The target is a transcriptional regulator from an unclassified Haladaptatus, possibly just one domain of it. Its site spans helices and loops, mixing histidines, hydrophobic side chains and charged residues. The binder is an antibody Fv.

Target sequence: MCDSRGDPASEYETGVERAVLQTLADSTPRHAMEIADAVSHHPITVERACSRLVERGHIRSLTGGYFERTERGERLLDARAEVRI

Starting Fv: VH: DVQLQESGPSLVKPSQTLSLTCSVTGDSVTNGYWSWIRKFPGNRLEYMGFVNYIGSIFYNPSLKSRISITRDTSKNQYYLDLNSVTTEDTATYYCANGPGDYWGQGTLVTVSA VL: DIVLTQSPATLSVTPGNSVSLSCRASQSIEDYLHWYQQKSHESPRLLIKYATERESGIPSRFSGSGSGTDFTLSINSVETEDFGMYFCQQTVESLVTFGGGTKLEIK

Modelled complex:
Amino acid sequence: MCDSRGDPASEYETGVERAVLQTLADSTPRHAMEIADAVSHHPITVERACSRLVERGHIRSLTGGYFERTERGERLLDARAEVRI
Amino acid sequence: DVQLQESGPSLVKPSQTLSLTCSVTGDSVTNGYWSWIRKFPGNRLEYMGFVNYIGSIFYNPSLKSRISITRDTSKNQYYLDLNSVTTEDTATYYCANGPGDYWGQGTLVTVSA
Amino acid sequence: DIVLTQSPATLSVTPGNSVSLSCRASQSIEDYLHWYQQKSHESPRLLIKYATERESGIPSRFSGSGSGTDFTLSINSVETEDFGMYFCQQTVESLVTFGGGTKLEIK
């Protein structure tokens, strides 16, 4: 049963997905293989995490297997940082 | 449909290099990920490593000093070299697409004097 | 390394009955858990990916459940062609690891 409060993206973010998003926190596009190396996860796992983040609008897919963070993805990272304080 | 087939010697002497070929049909070795996996007597599976679509390589750290995975895109093949083998390397060797979406038939390699 | 522990090691069942196979991970692997079947003298065959997603061509009597550290493969109404070895596999880390297997055999 879904939570009725209306921010399902932060409620369903996984640890792998957050690690991927964090590698894209600057404005530099990164290749899926570069992301996989940075997070020490299997490339197939990273590619699936990227697909889910694209589906939710937190990152966007670019030509050649590159990804970059969207403004919506930036807000998700900022919300997580504020909660930790 | 992707098909993979291992080929190479079934018997290798200790201290030699074990060399296997995986021939791929139904897809290009320049797409996706291409793995080597082995199964020891007693049903233990060990992931050995992969080569991916941009040519990047991962090796199991326990094998890193002895293993080499390469590919030949013109022949649509990829290869396993395992140096300095011992009887503990006796296993059935499989090539596989990705982490195991499709597997080859498997080839038993025995390391014996 | 992420260790996957499968239980039981051997499961004896009469065809037509249902069974559950367990796989437990030494740390959370989220849903990056996959199930394989290997019959005698055959290569492993992917059954379930990402804990619950049945692969194309796999009979509906196979289903997977779980997330995090505890995972189950269920086989409803076991058929004679289902006997063999079953392995779980994690892909969350670059070093892929497998469980030790469960042998499903006729009672």
């Amino acid at each position: 049963m879904c939570d009725s409060r209306g921010d399902p993206a932060s409620e369903y973010e996984t640890g792998v997905e957050r690690a991927v998003l964090q590698t894209l926190a600057d404005s530099t596009p990164r290749h899926a293989m570069e992301i996989a190396d940075a997070v020490s996860h299997h490339p197939i796992t990273v590619e699936r995490a990227c697909s889910r983040l694209v589906e939710r609008g937190h990152i966007r897919s670019l030509t050649g297997g590159y990804f970059e963070r969207t403004e919506r993805g930036e807000r998700l990272l900022d919300a997580r940082a504020e909660v930790r304080i | 449909d992707v098909q993979l087939q291992e080929s190479g010697p079934s018997l290798v002497k200790p201290s030699q290099t074990l060399s296997l070929t995986c021939s791929v049909t139904g897809d290009s070795v320049t797409n996706g990920y291409w793995s080597w996996i082995r199964k020891f007597p007693g049903n233990r599976l060990e992931y050995m490593g992969f080569v991916n679509y941009i040519g990047s390589i991962f090796y199991n750290p326990s094998l890193k000093s002895r293993i080499s995975i390469t590919r030949d895109t013109s022949k649509n093949q990829y290869y396993l070299d395992l140096n300095s083998v011992t009887t503990e390397d006796t296993a059935t060797y499989y090539c596989a697409n990705g982490p195991g979406d499709y597997w080859g038939q498997g080839t038993l390699v025995t390391v014996s004097a | 390394d992420i260790v996957l522990t499968q239980s039981p090691a051997t499961l004896s069942v009469t065809p037509g009955n249902s069974v559950s196979l367990s796989c437990r991970a030494s740390q959370s692997i989220e849903d990056y858990l996959h199930w394989y079947q290997q019959k005698s003298h055959e290569s492993p065959r992917l059954l379930i990916k990402y804990a619950t997603e049945r692969e194309s061509g796999i009979p509906s009597r196979f289903s997977g459940s779980g997330s995090g550290t505890d995972f189950t493969l269920s086989i409803n109404s076991v058929e004679t062609e289902d006997f063999g070895m079953y392995f779980c596999q994690q892909t969350v880390e670059s070093l892929v690891t497998f469980g030790g297997g469960t042998k499903l055999e006729i009672k």

All structures and binding effects here are computed predictions, not experimental measurements. Numbering runs sequentially along each chain. Binder residues are marked VH or VL, and the residues they contact belong to the target. Each design is compared with the parent sequence, the best one so far.

The first design combines VH Y33Q and VL Y50G. VH Y33 rests against target P43, I44 and E47 and hydrogen-bonds to E47, while VL Y50 lies against R48. It is predicted to bind far more weakly. No reliable pose emerges, so the cost of losing each ring is unknown.

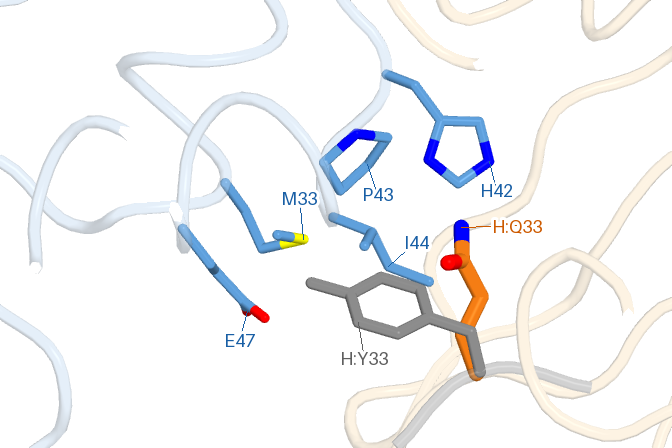
VH Y33Q overlaid on the parent's pose, with the old side chain gray, the new one orange, and target P43, I44 and E47 blue. Only one of the repeated predictions is pictured each time, with dashes for its possible hydrogen bonds; the discussion ignores those that don't recur across predictions.

VH Y33N comes with VH P99V, which replaces a proline touching I44. The pair is computed to be favorable and becomes the parent sequence. Both new residues touch I44. VH position 33 loses its bond to E47, but VH Y47 gains one to H42 and VH Y53 settles against E47. The smaller asparagine may let its neighbors fit more closely, although neither change is tested alone.

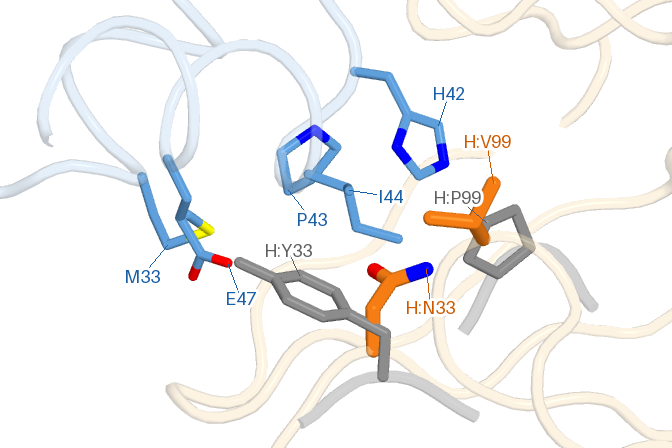
VH Y33N and P99V near target P43, I44 and E47.

VL Y50W enlarges the ring beside R48, and VL V92S replaces a valine whose backbone hydrogen-bonds to that of H42. Much weaker binding is predicted. The tryptophan reaches both I44 and R48, but the serine's backbone bonds to H41 instead of H42, and VL E30 loses its bond to T14. Contacts gained elsewhere apparently fail to offset this rearrangement.

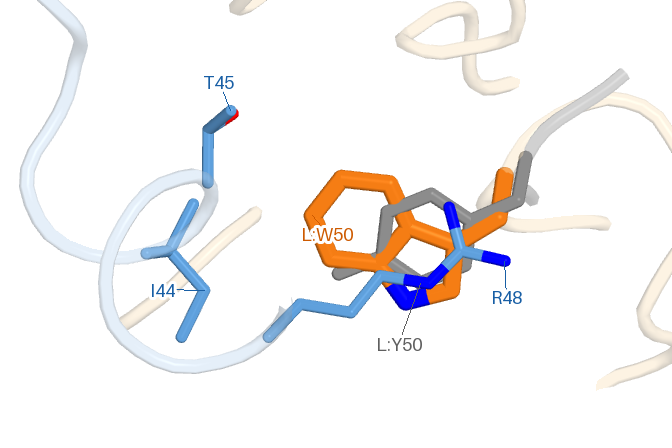
VL Y50W with target I44, T45 and R48.

VL T91D and V92D alter the CDR-L3 residues that hydrogen-bond to T45 and the H42 backbone, respectively. The result is computed to be strongly unfavorable, and its placement is uncertain. Two adjacent carboxylates may be costly to shield from water here.

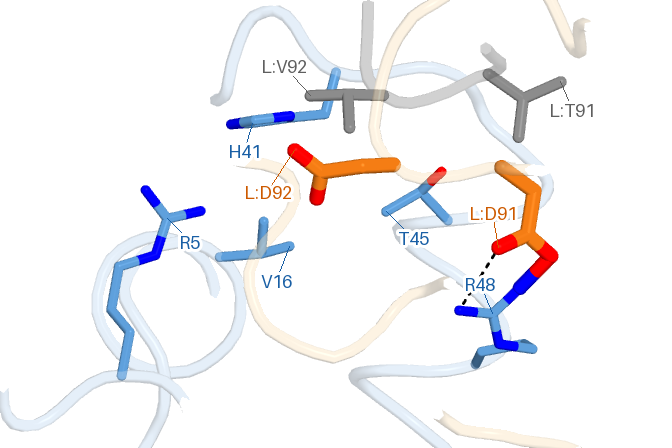
VL T91D and V92D near target V16, H41 and T45.

Next, VH Y53I is paired with VL Y50K. VH Y53 contacts H31, M33 and E47 and hydrogen-bonds to E47, while VL Y50 flanks R48. This design is predicted to bind far more weakly, without a dependable pose. Isoleucine cannot supply the hydroxyl bond, and lysine may repel the arginine.

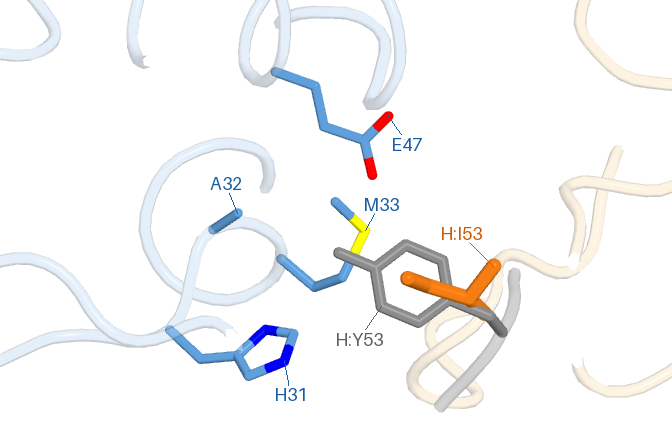
VH Y53I overlaid on the parent's pose, beside target H31, M33 and E47.

VH F50M and VL Y32Q replace rings that cover H42 and P43, and V16 and T45, respectively. Together they are computed to be highly unfavorable. The pose is unresolved, but flexible chains plausibly cover these surfaces less well than flat rings.

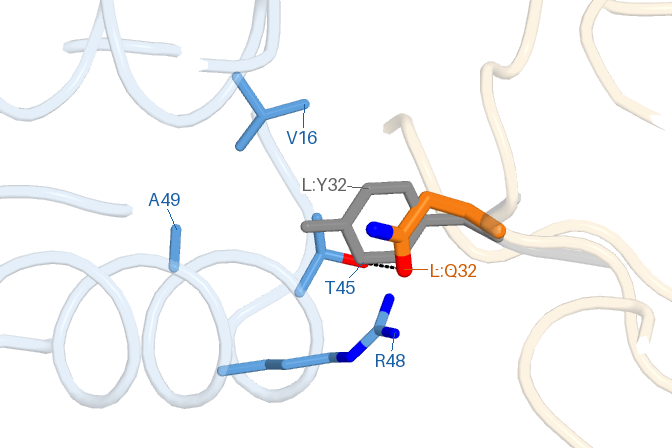
VL Y32Q among target V16, T45 and R48.

VH N33F puts a ring where asparagine touches I44, and VL Y32D removes the one over V16 and T45. Predicted binding is much weaker, with no trustworthy structure. A carboxylate may suit the nonpolar V16 poorly, though the phenylalanine could also contribute.

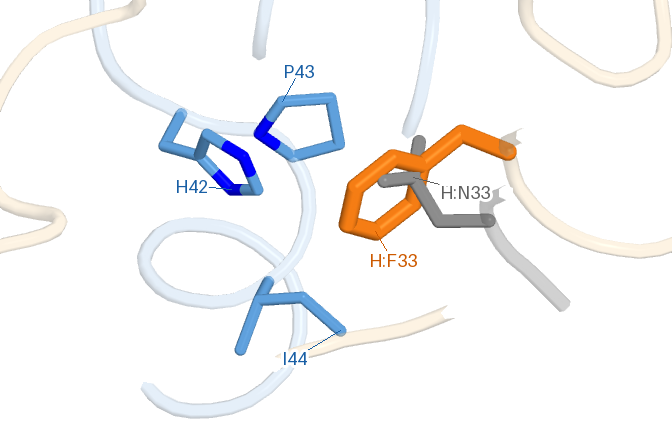
VH N33F next to target H42, P43 and I44.

VL Y32K changes that same tyrosine, alongside VL S94G, whose serine hydrogen-bonds to the H41 backbone. This combination is computed to be very unfavorable and has no settled pose. Lysine would bring positive charge near R48, and glycine lacks the serine's hydroxyl.

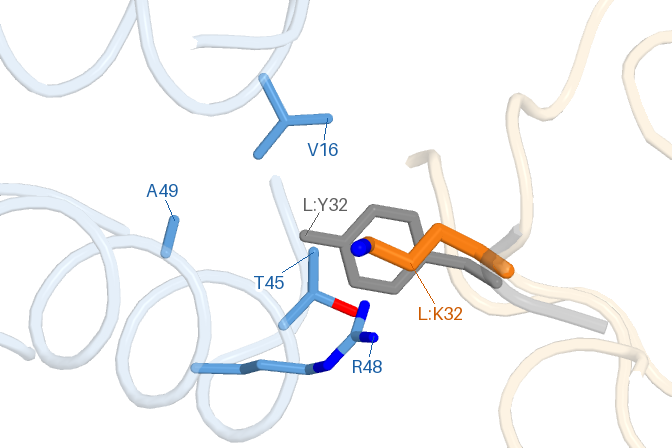
VL Y32K overlaid on the parent's pose, near target V16, T45 and R48.

In CDR-H2, VH N52L replaces a contact with M33, and VH Y53F removes the hydroxyl that bonds to E47. The design is predicted to bind much more weakly and cannot be placed reliably. Keeping the ring may not be enough without its hydroxyl, or leucine may fit badly.

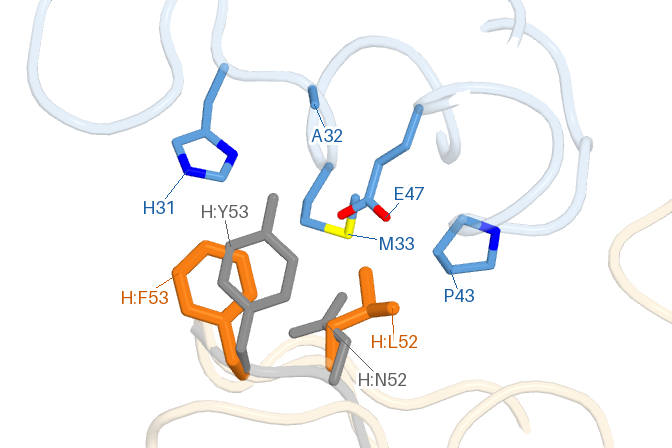
VH N52L and Y53F overlaid on the parent's pose, near target H31, M33 and E47.

VL E53Y replaces a salt-bridge partner of R48, while VL V92T alters the residue paired with the H42 backbone. The computed effect is strongly unfavorable, with the pose in doubt. Losing the countercharge to R48 is one plausible cause.

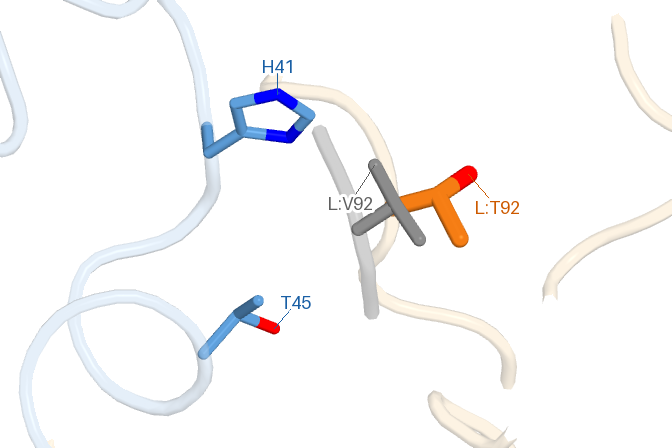
VL V92T beside target H41 and T45.

VH I54M changes an isoleucine touching H31 and M33, and VL V92P again alters the residue bonded to H42. Far weaker binding is predicted, and no credible pose is found. Proline restricts the backbone and may distort a loop that binds through its main chain.

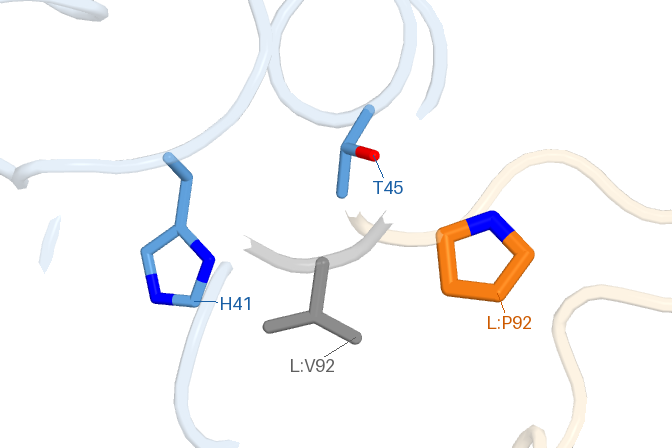
VL V92P beside target H41 and T45.

VL V92I and S94T each add one carbon, at residues bonded to the backbones of H42 and H41, respectively. This design is predicted to bind more tightly and becomes the parent sequence. Both bonds survive, and isoleucine adds contacts with V16 and H41 plus a backbone bond to H41. The branched side chains may fill space while preserving the loop's shape, though their shares of the gain are unknown.

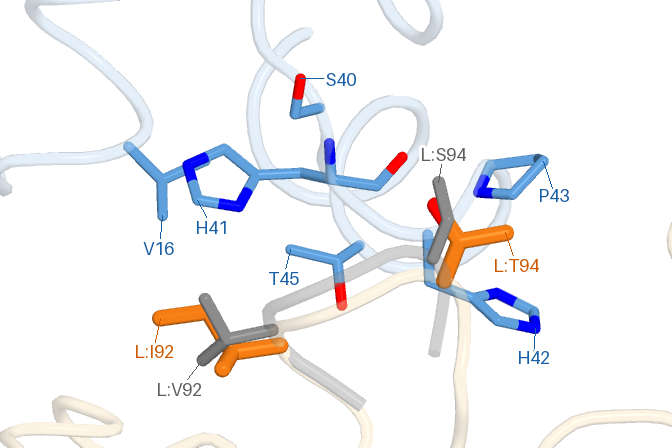
VL V92I and S94T with target V16, S40, H41 and H42.

VL Y32E and I92M change two residues that touch V16, the first also meeting T45 and the second H41 and H42. They are computed to be highly unfavorable, leaving the pose uncertain. A charge and a flexible chain may cover V16 poorly.

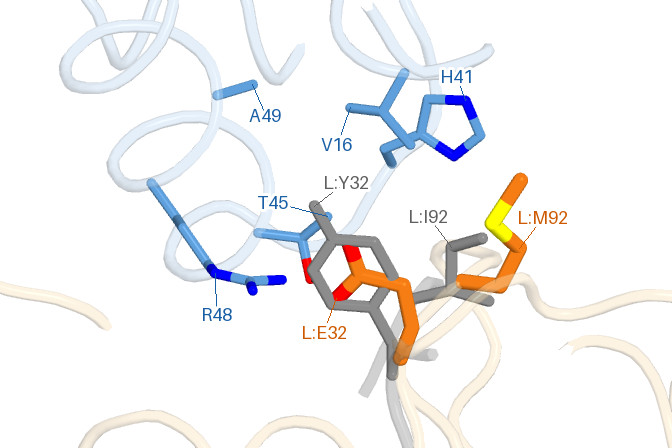
VL Y32E and I92M around target V16, H41 and T45.

VL Y32E appears again with VL T94D, which replaces the threonine bonded to the H41 backbone. This design too is predicted to bind far more weakly, without a reliable structure. Either charge could be responsible, but every design with a charged or amide side chain at VL position 32 has fared badly.

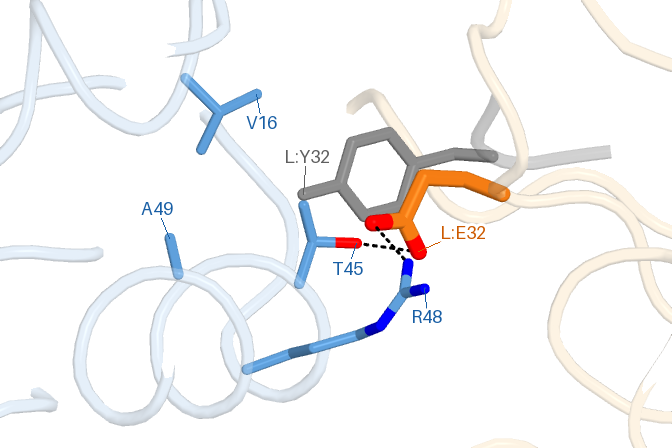
VL Y32E near target V16, T45 and R48.

VL I92Y enlarges the residue against V16 and H41, and VL E93Q neutralizes one that only grazes S40 and H42. The pair is computed to be unfavorable. Tyrosine retains the isoleucine's contacts, so these do not explain the decline. Elsewhere, VH Y53 loses its bond to E47 and VL E30 its packing against V16, suggesting a subtle shift in fit.

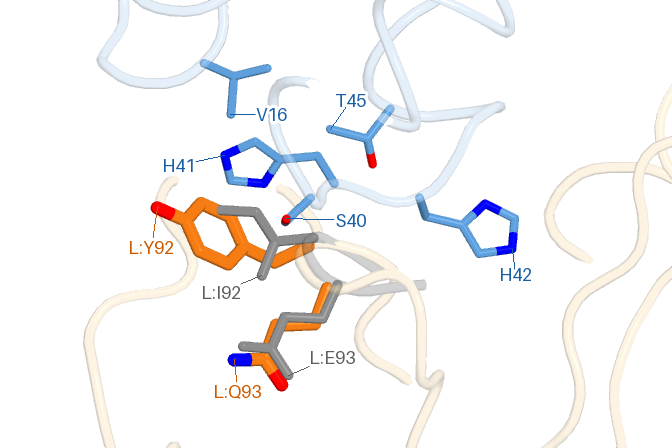
VL I92Y and E93Q with target V16, S40, H41 and H42.

VH G98D adds a side chain where glycine just brushes I44, and VL Y32F removes the hydroxyl from the ring over V16 and T45. Tighter binding is predicted, making this the parent sequence. The aspartate touches and hydrogen-bonds to H42, while phenylalanine keeps the old contacts and adds R48. VL D31 switches its salt bridge from R48 to R52, and VH V99 leaves I44. The new histidine bond, the more nonpolar ring, or both may account for the gain.

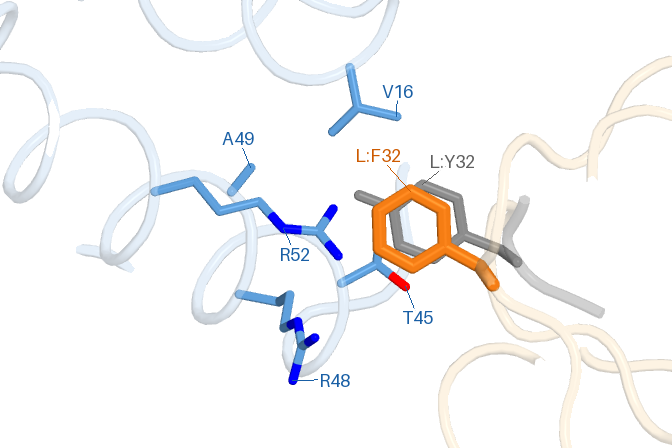
VL Y32F with target V16, T45, R48 and R52.

VH F50I replaces the ring on H42 and P43, and VL I92V shortens the residue that touches V16 and bonds to H41 and H42. The design is predicted to bind more weakly. VH I50 reaches only P43, and VL V92 keeps only its bond to H41. Both lose H42, a likely reason for the decline.

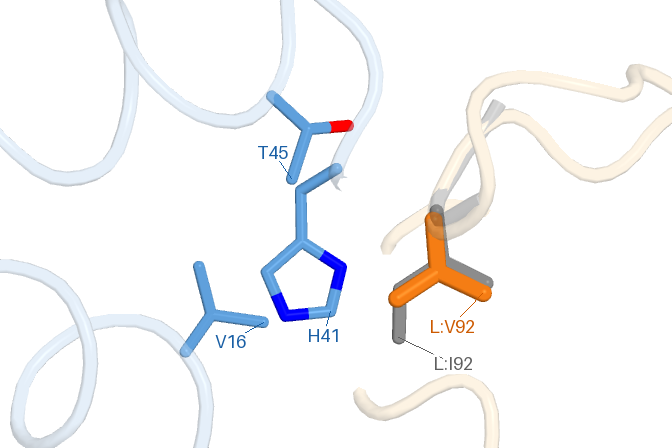
VL I92V near target V16, H41 and T45.

The best design overall carries VH Y33N, G98D and P99V with VL Y32F, V92I and S94T. It has a confidently modelled interface and is predicted to bind far more tightly than the starting Fv.

Final Fv: VH: DVQLQESGPSLVKPSQTLSLTCSVTGDSVTNGNWSWIRKFPGNRLEYMGFVNYIGSIFYNPSLKSRISITRDTSKNQYYLDLNSVTTEDTATYYCANDVGDYWGQGTLVTVSA VL: DIVLTQSPATLSVTPGNSVSLSCRASQSIEDFLHWYQQKSHESPRLLIKYATERESGIPSRFSGSGSGTDFTLSINSVETEDFGMYFCQQTIETLVTFGGGTKLEIK

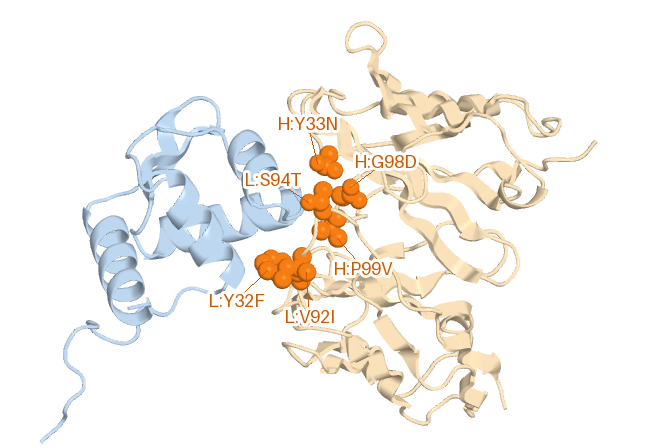
The final complex, with the target pale blue, the binder pale orange and changed side chains as orange spheres.

The predictions favor a binder that surrounds the target's S40 to T45 stretch, though paired changes make each position's role an inference. Around target H42, they favor an aromatic ring at VH 50 and hydrogen-bonding partners in VH Y47 and D98. Compact VH N33 suits P43 and I44. In CDR-L3, VL T91 bonds to T45, branched VL I92 covers V16 while its backbone engages H41 and H42, and VL T94 bonds to the S40 and H41 backbone.

On the flanks, the predictions favor an aromatic ring at VL 32 over V16 and T45, and tyrosines at VH 53 for E47 and VL 50 for R48. Acidic VL E53 and D31 pair with R48 and R52, while VL E30 bonds to the T14 to V16 segment. They argue against charged or amide side chains at VL 32, replacing the rings at VH 50, VH 53 or VL 50, and putting polar, bulky or backbone-restricting residues at VL 92.